The target is a DUF6291 domain-containing protein from Clostridium, possibly a single domain of it. Its binding site is a mostly helical surface with adjoining loops, approached here by an 86-residue minibinder.

Target sequence: MAEKKSFVLYTDSRPQWEKLTDEQAGRVIKAAFTYSDIGEAPNFEAFPMEDLMFSVLKAQLDRDATKWEVSKKARSEAGKKGAEARWNKDE

Starting binder: SADSLPASLTVDIESDDEDDIERALNSALDFFRSVIQIVQKYGLKEVQVILTVRVKKDSELVRKYVKEIIELFKKLKRIIKRLQNQ

A model of the two together, with the target as the first chain:
């Protein structure tokens, strides 16, 4: 998570975002950046709509981060195997 | 409002790419799981939930996710009924 430099918002979530005021949406998106950077989730306890929106977004962020880490590991392992094969072949 | 949670999600999938379909269906599951979590967290006795899922292709993958969504909906109804009886 600390090394991932982006996250995605999907346009099919627009109806949920439009239920928030601009200020509420700003708080949720800033919380998404903080969560992505340091793993800290804010407390939206007094604001069920923001809490819901962030909860949905967090689940997406967690799933996308897991996919990214798996893909990163797979690319690293393939690179190591390719380098080893090339070295042995040129021996 | 603190007394009611108006929650809606529309998923309209025009892609035949199974990764796109699965991403969108997971979003629908996340939506329902989050609604249940929020209802329990705040003790909400009234929830208005609208989930619309449109997929171009009826597949075993889609049916699996739809069954899970239906089970979550049943769970939410039980939770709300229980909260209303307190």
């Amino acid at each position: 998570m600390a090394e991932k430099k982006s996250f995605v918002l999907y346009t099919d979530s627009r109806p949920q975002w439009e239920k928030l005021t601009d200020e509420q949406a700003g708080r949720v998106i800033k919380a998404a950046f903080t969560y992505s950077d340091i793993g800290e989730a804010p407390n939206f306890e007094a604001f069920p709509m923001e809490d819901l929106m962030f909860s949905v977004l967090k689940a997406q962020l967690d799933r996308d981060a897991t996919k990214w880490e798996v893909s990163k590991k797979a690319r690293s392992e393939a690179g190591k195997k390719g380098a080893e094969a090339r070295w042995n072949k040129d021996e | 409002s603190a007394d009611s949670l108006p929650a809606s999600l529309t998923v309209d999938i025009e892609s035949d790419d199974e990764d796109d379909i699965e991403r969108a269906l997971n979003s629908a599951l996340d939506f329902f799981r989050s609604v249940i979590q929020i209802v329990q967290k705040y003790g909400l006795k009234e929830v208005q939930v609208i989930l619309t899922v449109r997929v171009k292709k009826d597949s075993e993958l889609v049916r699996k996710y739809v069954k899970e969504i239906i089970e979550l909906f049943k769970k939410l109804k039980r939770i709300i009924k229980r909260l209303q009886n307190q």

Initially, the binder's first helix runs along target Asp51, Leu52, Ser55, Ala59 and Arg63, while its first strand meets target Pro48, Met49 and Leu52. All structures and binding effects here come from computational prediction, not measurement. Each trial mutates the reference, the best binder so far.

## Trial 1: positions 34 and 42

With p.Ser34Leu and p.Tyr42Gly together, computed binding goes down sharply. In the reference, both are first-helix residues: Ser34 hydrogen-bonds to target Ser55, and Tyr42 to target Asp51 and the Phe44 backbone. The variant cannot be placed reliably. Leucine adds bulk and glycine removes the aromatic ring, so either could be responsible.

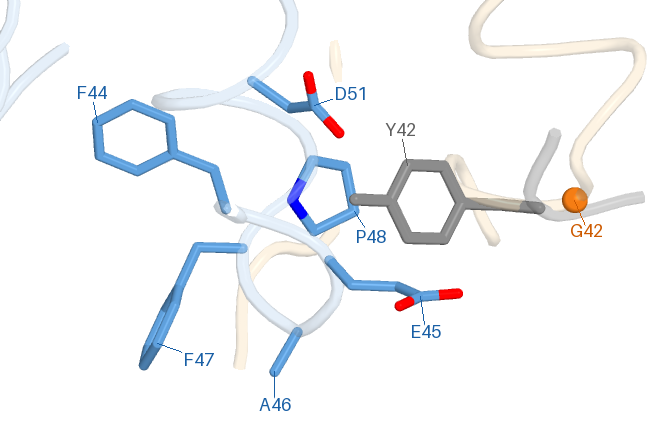
p.Tyr42Gly overlaid on the earlier pose near target Phe44, Glu45, Pro48 and Asp51, with the old side chain gray, the new residue orange and the target blue. Only one of the repeated predictions is pictured each time, with dashes for its possible hydrogen bonds; a bond that most other predictions lack is treated as absent in the text.

## Trial 2: position 31

The mutation p.Phe31Gln sends computed binding far down. Phe31, on the first helix, only grazes target Leu52 and Val56, yet glutamine leaves the binding pose uncertain. The ring may support the binder's fold as well as covering these nonpolar neighbours.

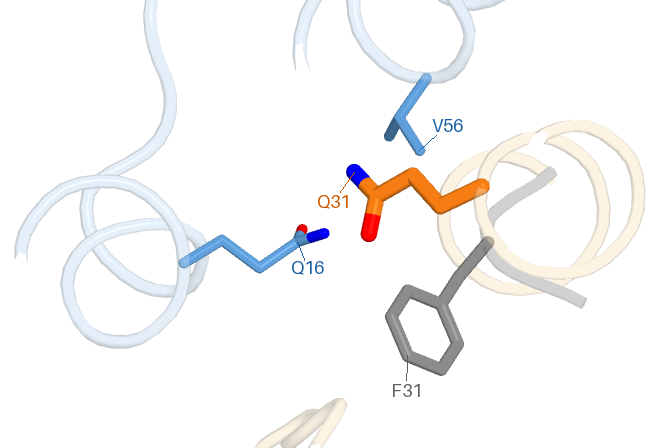
p.Phe31Gln overlaid on the earlier pose, with target Gln16 and Val56.

## Trial 3: positions 6 and 34

Combining p.Pro6Asp with p.Ser34Ala makes computed binding go up. On the first strand, Pro6 rests against target Met49, whereas aspartate lightly touches both Met49 and the oppositely charged Lys19. Ala34 stays against target Ser55 without serine's hydrogen bond, which therefore seems dispensable. Neither mutation can be credited alone, and both enter the reference.

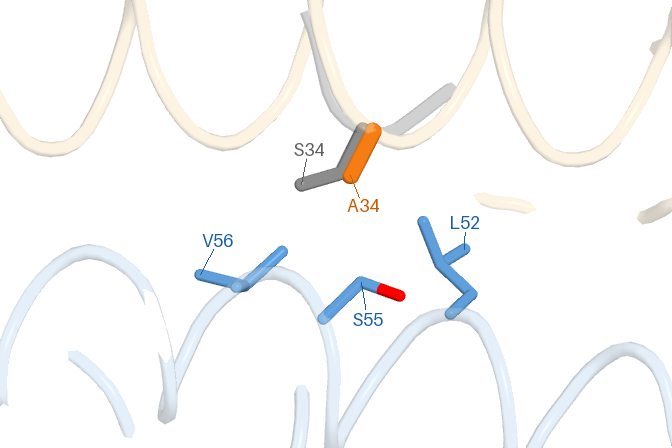
p.Ser34Ala beside target Leu52, Ser55 and Val56.

## Trial 4: position 34

Computed binding goes down steeply with p.Ala34Arg. Arginine reaches beyond target Ser55 to Val56, but binder Asn26 loses contact with target Arg63, and binder Asp30 with target Ala59. A long side chain probably wedges this stretch of helix away from the target.

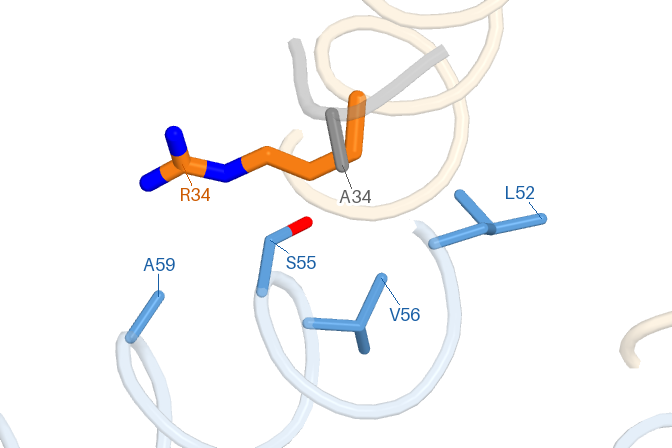
p.Ala34Arg with target Leu52, Ser55, Val56 and Ala59.

## Trial 5: position 28

Under p.Ala28Gly, computed binding goes down. Neither residue makes lasting contact with the target, and binder Leu9 even gains contact with target Gln16. The contacts offer no explanation, though flexible glycine may destabilize the first helix.

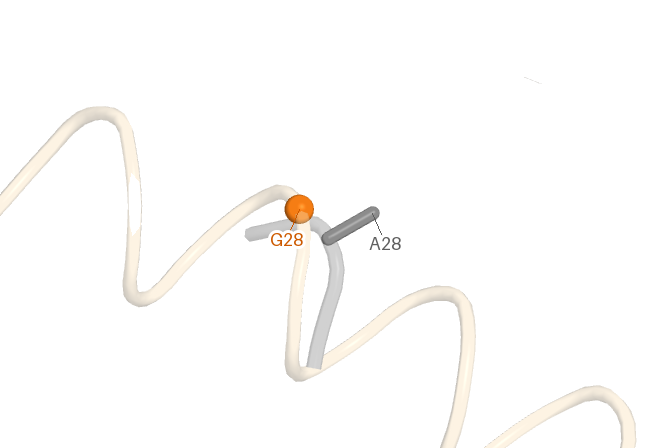
p.Ala28Gly, with no target residue close enough to draw.

## Trial 6: position 26

Introducing p.Asn26Asp takes computed binding down. Asn26, on the first helix, lies against target Arg63, and aspartate adds a salt bridge there. Meanwhile, binder Leu5 loses target Leu52. Because binder Asp30 already pairs with Arg63 in the reference, another acid may add little.

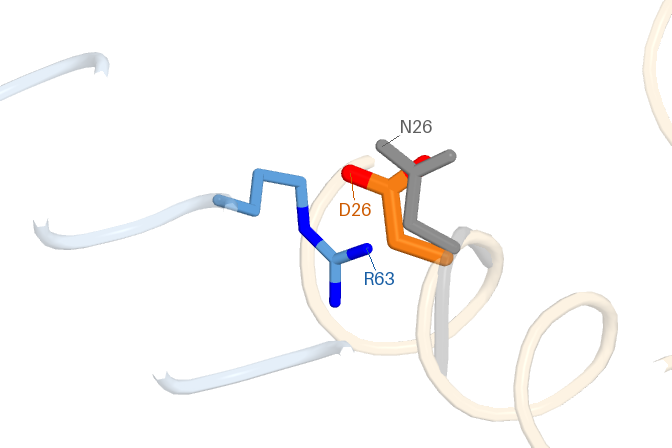
p.Asn26Asp beside target Arg63.

## Trial 7: positions 30 and 34

For p.Asp30Arg with p.Ala34Leu, computed binding goes down by a wide margin. The reference has Asp30 paired with target Arg63 and Ala34 against target Ser55; the variant has no dependable docking arrangement. Charge repulsion at 30 and crowding at 34 are both plausible causes.

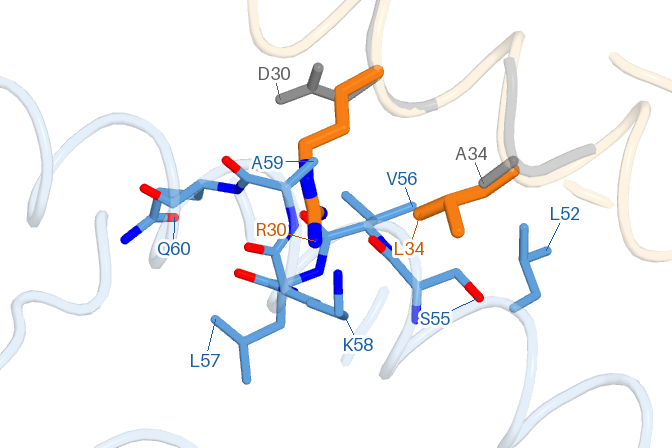
p.Asp30Arg and p.Ala34Leu overlaid on the earlier pose, near target Leu52, Ser55, Val56 and Ala59.

## Trial 8: position 30

On its own, p.Asp30Leu brings computed binding down. Leucine keeps the contact with target Ala59 but cannot form the salt bridge to Arg63, and the binder shifts position. The negative charge apparently helps hold the helix in register.

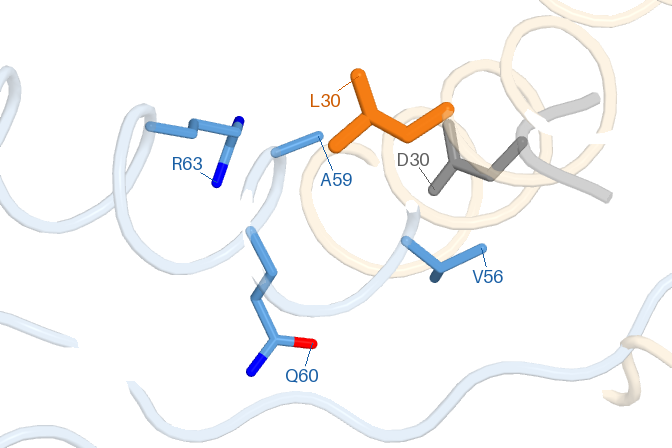
p.Asp30Leu with target Val56, Ala59, Gln60 and Arg63.

## Trial 9: positions 6 and 41

A large drop in computed binding follows p.Asp6Ala with p.Lys41His. Ala6 still brushes target Met49 but no longer Lys19. On the first helix, Lys41 forms a salt bridge with target Asp51, whereas the shorter, mostly neutral histidine only skims Asp51 and Glu45. Both mutations remove a charge that complements the target, and their effects cannot be separated.

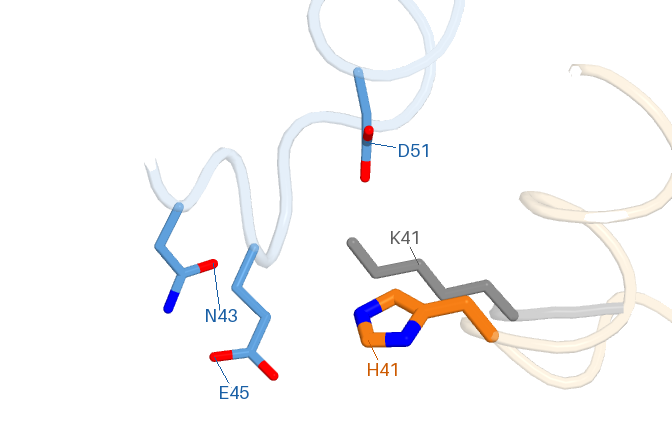
p.Lys41His near target Asn43, Glu45 and Asp51.

## Trial 10: position 50

With p.Ile50Ser, computed binding goes up. This second-strand position has no steady target contact before or after. Elsewhere, binder Leu5 gains contact with target Pro48, and binder Tyr42 hydrogen-bonds to the target's Glu45 backbone. The benefit seems indirect, perhaps an adjustment of the fold. Ser50 joins the reference.

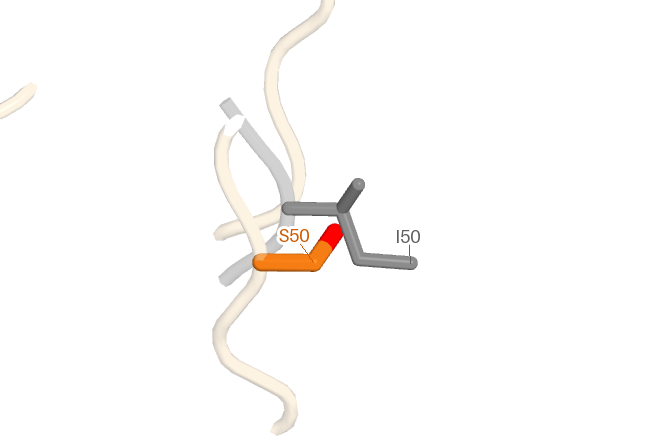
p.Ile50Ser, with no target residue near enough to show.

## Trial 11: position 8

Computed binding holds about level with p.Ser8Asp. Both residues make backbone hydrogen bonds from the first strand to target Gln16 and Lys19, which probably explains why the side chain matters little. The reference keeps serine.

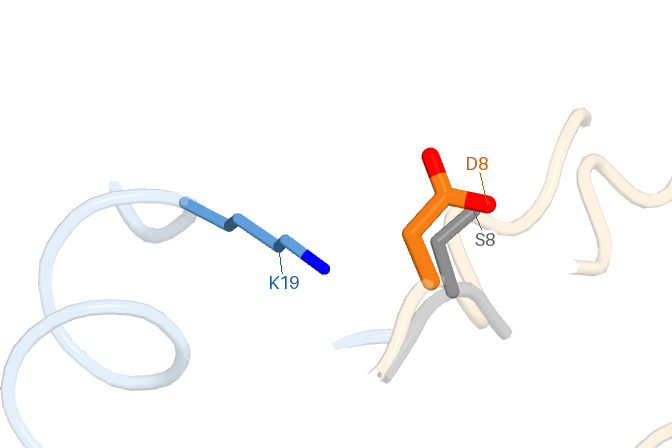
p.Ser8Asp beside target Lys19.

## Trial 12: position 35

After p.Val35Phe, computed binding goes down. Like valine, phenylalanine presses against target Leu52 from the first helix. However, binder Asp6 loses target Lys19, and binder Ser8 loses its backbone bonds to target Gln16 and Lys19. The larger side chain may push the first strand out of place.

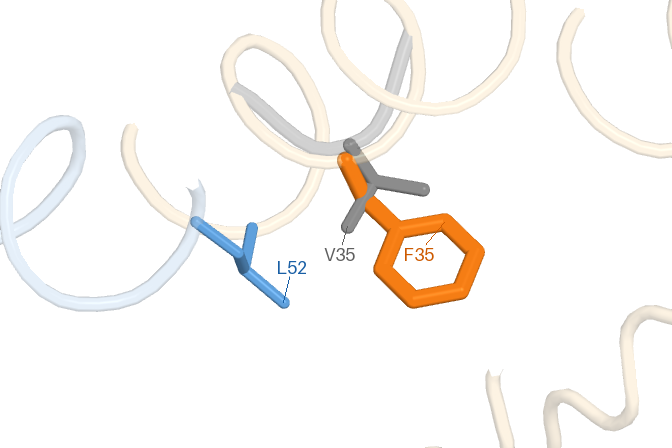
p.Val35Phe against target Leu52.

## Trial 13: position 6

The conservative mutation p.Asp6Glu moves computed binding down. In the current reference, Asp6 forms a salt bridge with target Lys19; glutamate merely grazes target Met49. Binder Leu5 and Phe31 also lose target Pro48 and Val56, respectively. The charge is unchanged, so side-chain length seems to matter.

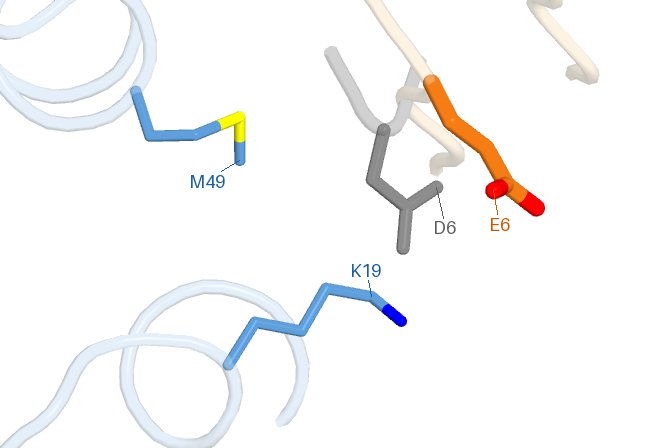
p.Asp6Glu with target Lys19 and Met49.

## Trial 14: position 38

Computed binding goes far down with p.Ile38Ser. From the first helix, isoleucine covers target Asp51 and Leu52, while serine makes only faint contact with target Pro48. Binder Leu5 loses Pro48, and Ser8 its backbone bonds to the target. Removing this nonpolar bulk likely loosens the wider interface.

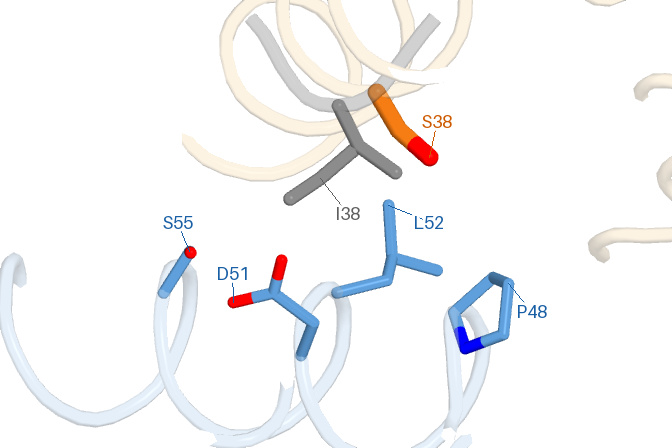
p.Ile38Ser among target Pro48, Asp51, Leu52 and Ser55.

## Trial 15: positions 6 and 52

Pairing p.Asp6Asn with p.Thr52Ser makes computed binding go down. Neutral asparagine gives up the salt bridge to target Lys19 and just brushes Met49. Binder position 52, on the second strand, has no stable target contact either way. The lost contacts resemble those with glutamate at 6, implicating that position without clearing the other.

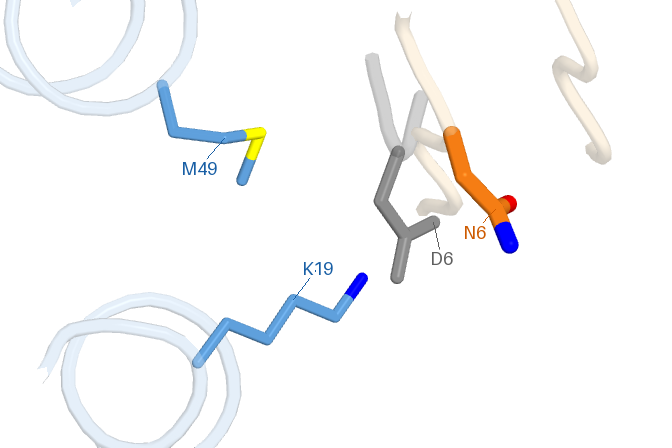
p.Asp6Asn near target Lys19 and Met49.

## Trial 16: position 35

Computed binding goes up with p.Val35Ala. Alanine touches target Leu52 more lightly than valine, and binder Tyr42 lies less snugly against target Asp51. In exchange, binder Ser8 gains a hydrogen bond to target Lys19, Asp30 reaches target Val56, and binder Leu44 meets target Pro48. Less bulk may let the surfaces settle closer, consistent with the phenylalanine result. Ala35 is retained.

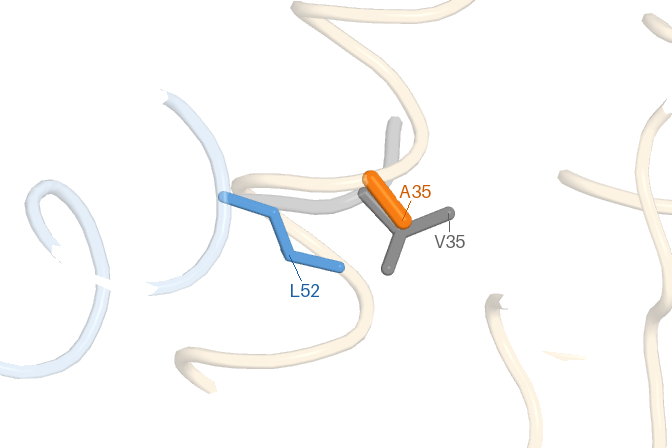
p.Val35Ala beside target Leu52.

## The resulting design

The best design overall carries p.Pro6Asp, p.Ser34Ala, p.Val35Ala and p.Ile50Ser. Its computed binding is far above the start, and its interface is predicted with confidence.

Final binder: SADSLDASLTVDIESDDEDDIERALNSALDFFRAAIQIVQKYGLKEVQVSLTVRVKKDSELVRKYVKEIIELFKKLKRIIKRLQNQ

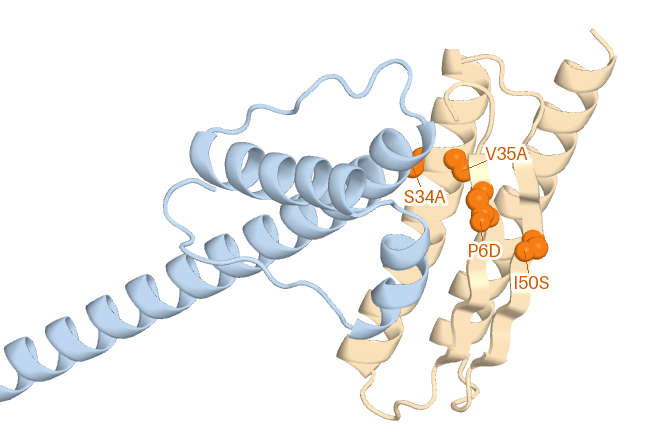
The final complex, with the target pale blue, the binder pale orange and side chains that differ from the start as orange spheres.

The predictions favor nonpolar contacts around target Pro48, Leu52 and Val56, supplied by binder Leu5, Phe31, Ile38 and Leu44. Of these, Phe31 and Ile38 are tested, and each fares badly when made polar. Small residues suit binder positions 34 and 35, facing target Ser55 and Leu52.

Around this centre, the models favor well-placed charges: binder Asp6 with target Lys19, Asp30 with target Arg63 and, less certainly, Lys41 with target Asp51. Binder Arg23 pairs with target Asp12 but is untested, and Tyr42 contributes hydrogen bonds but is never changed alone. Position 8 works largely through its backbone, while serine is preferred to isoleucine at 50, away from the interface. The predictions argue against bulk at 34 or 35, glycine at 28, an extra acid at 26, loss of the acid at 30 and a longer acid at 6.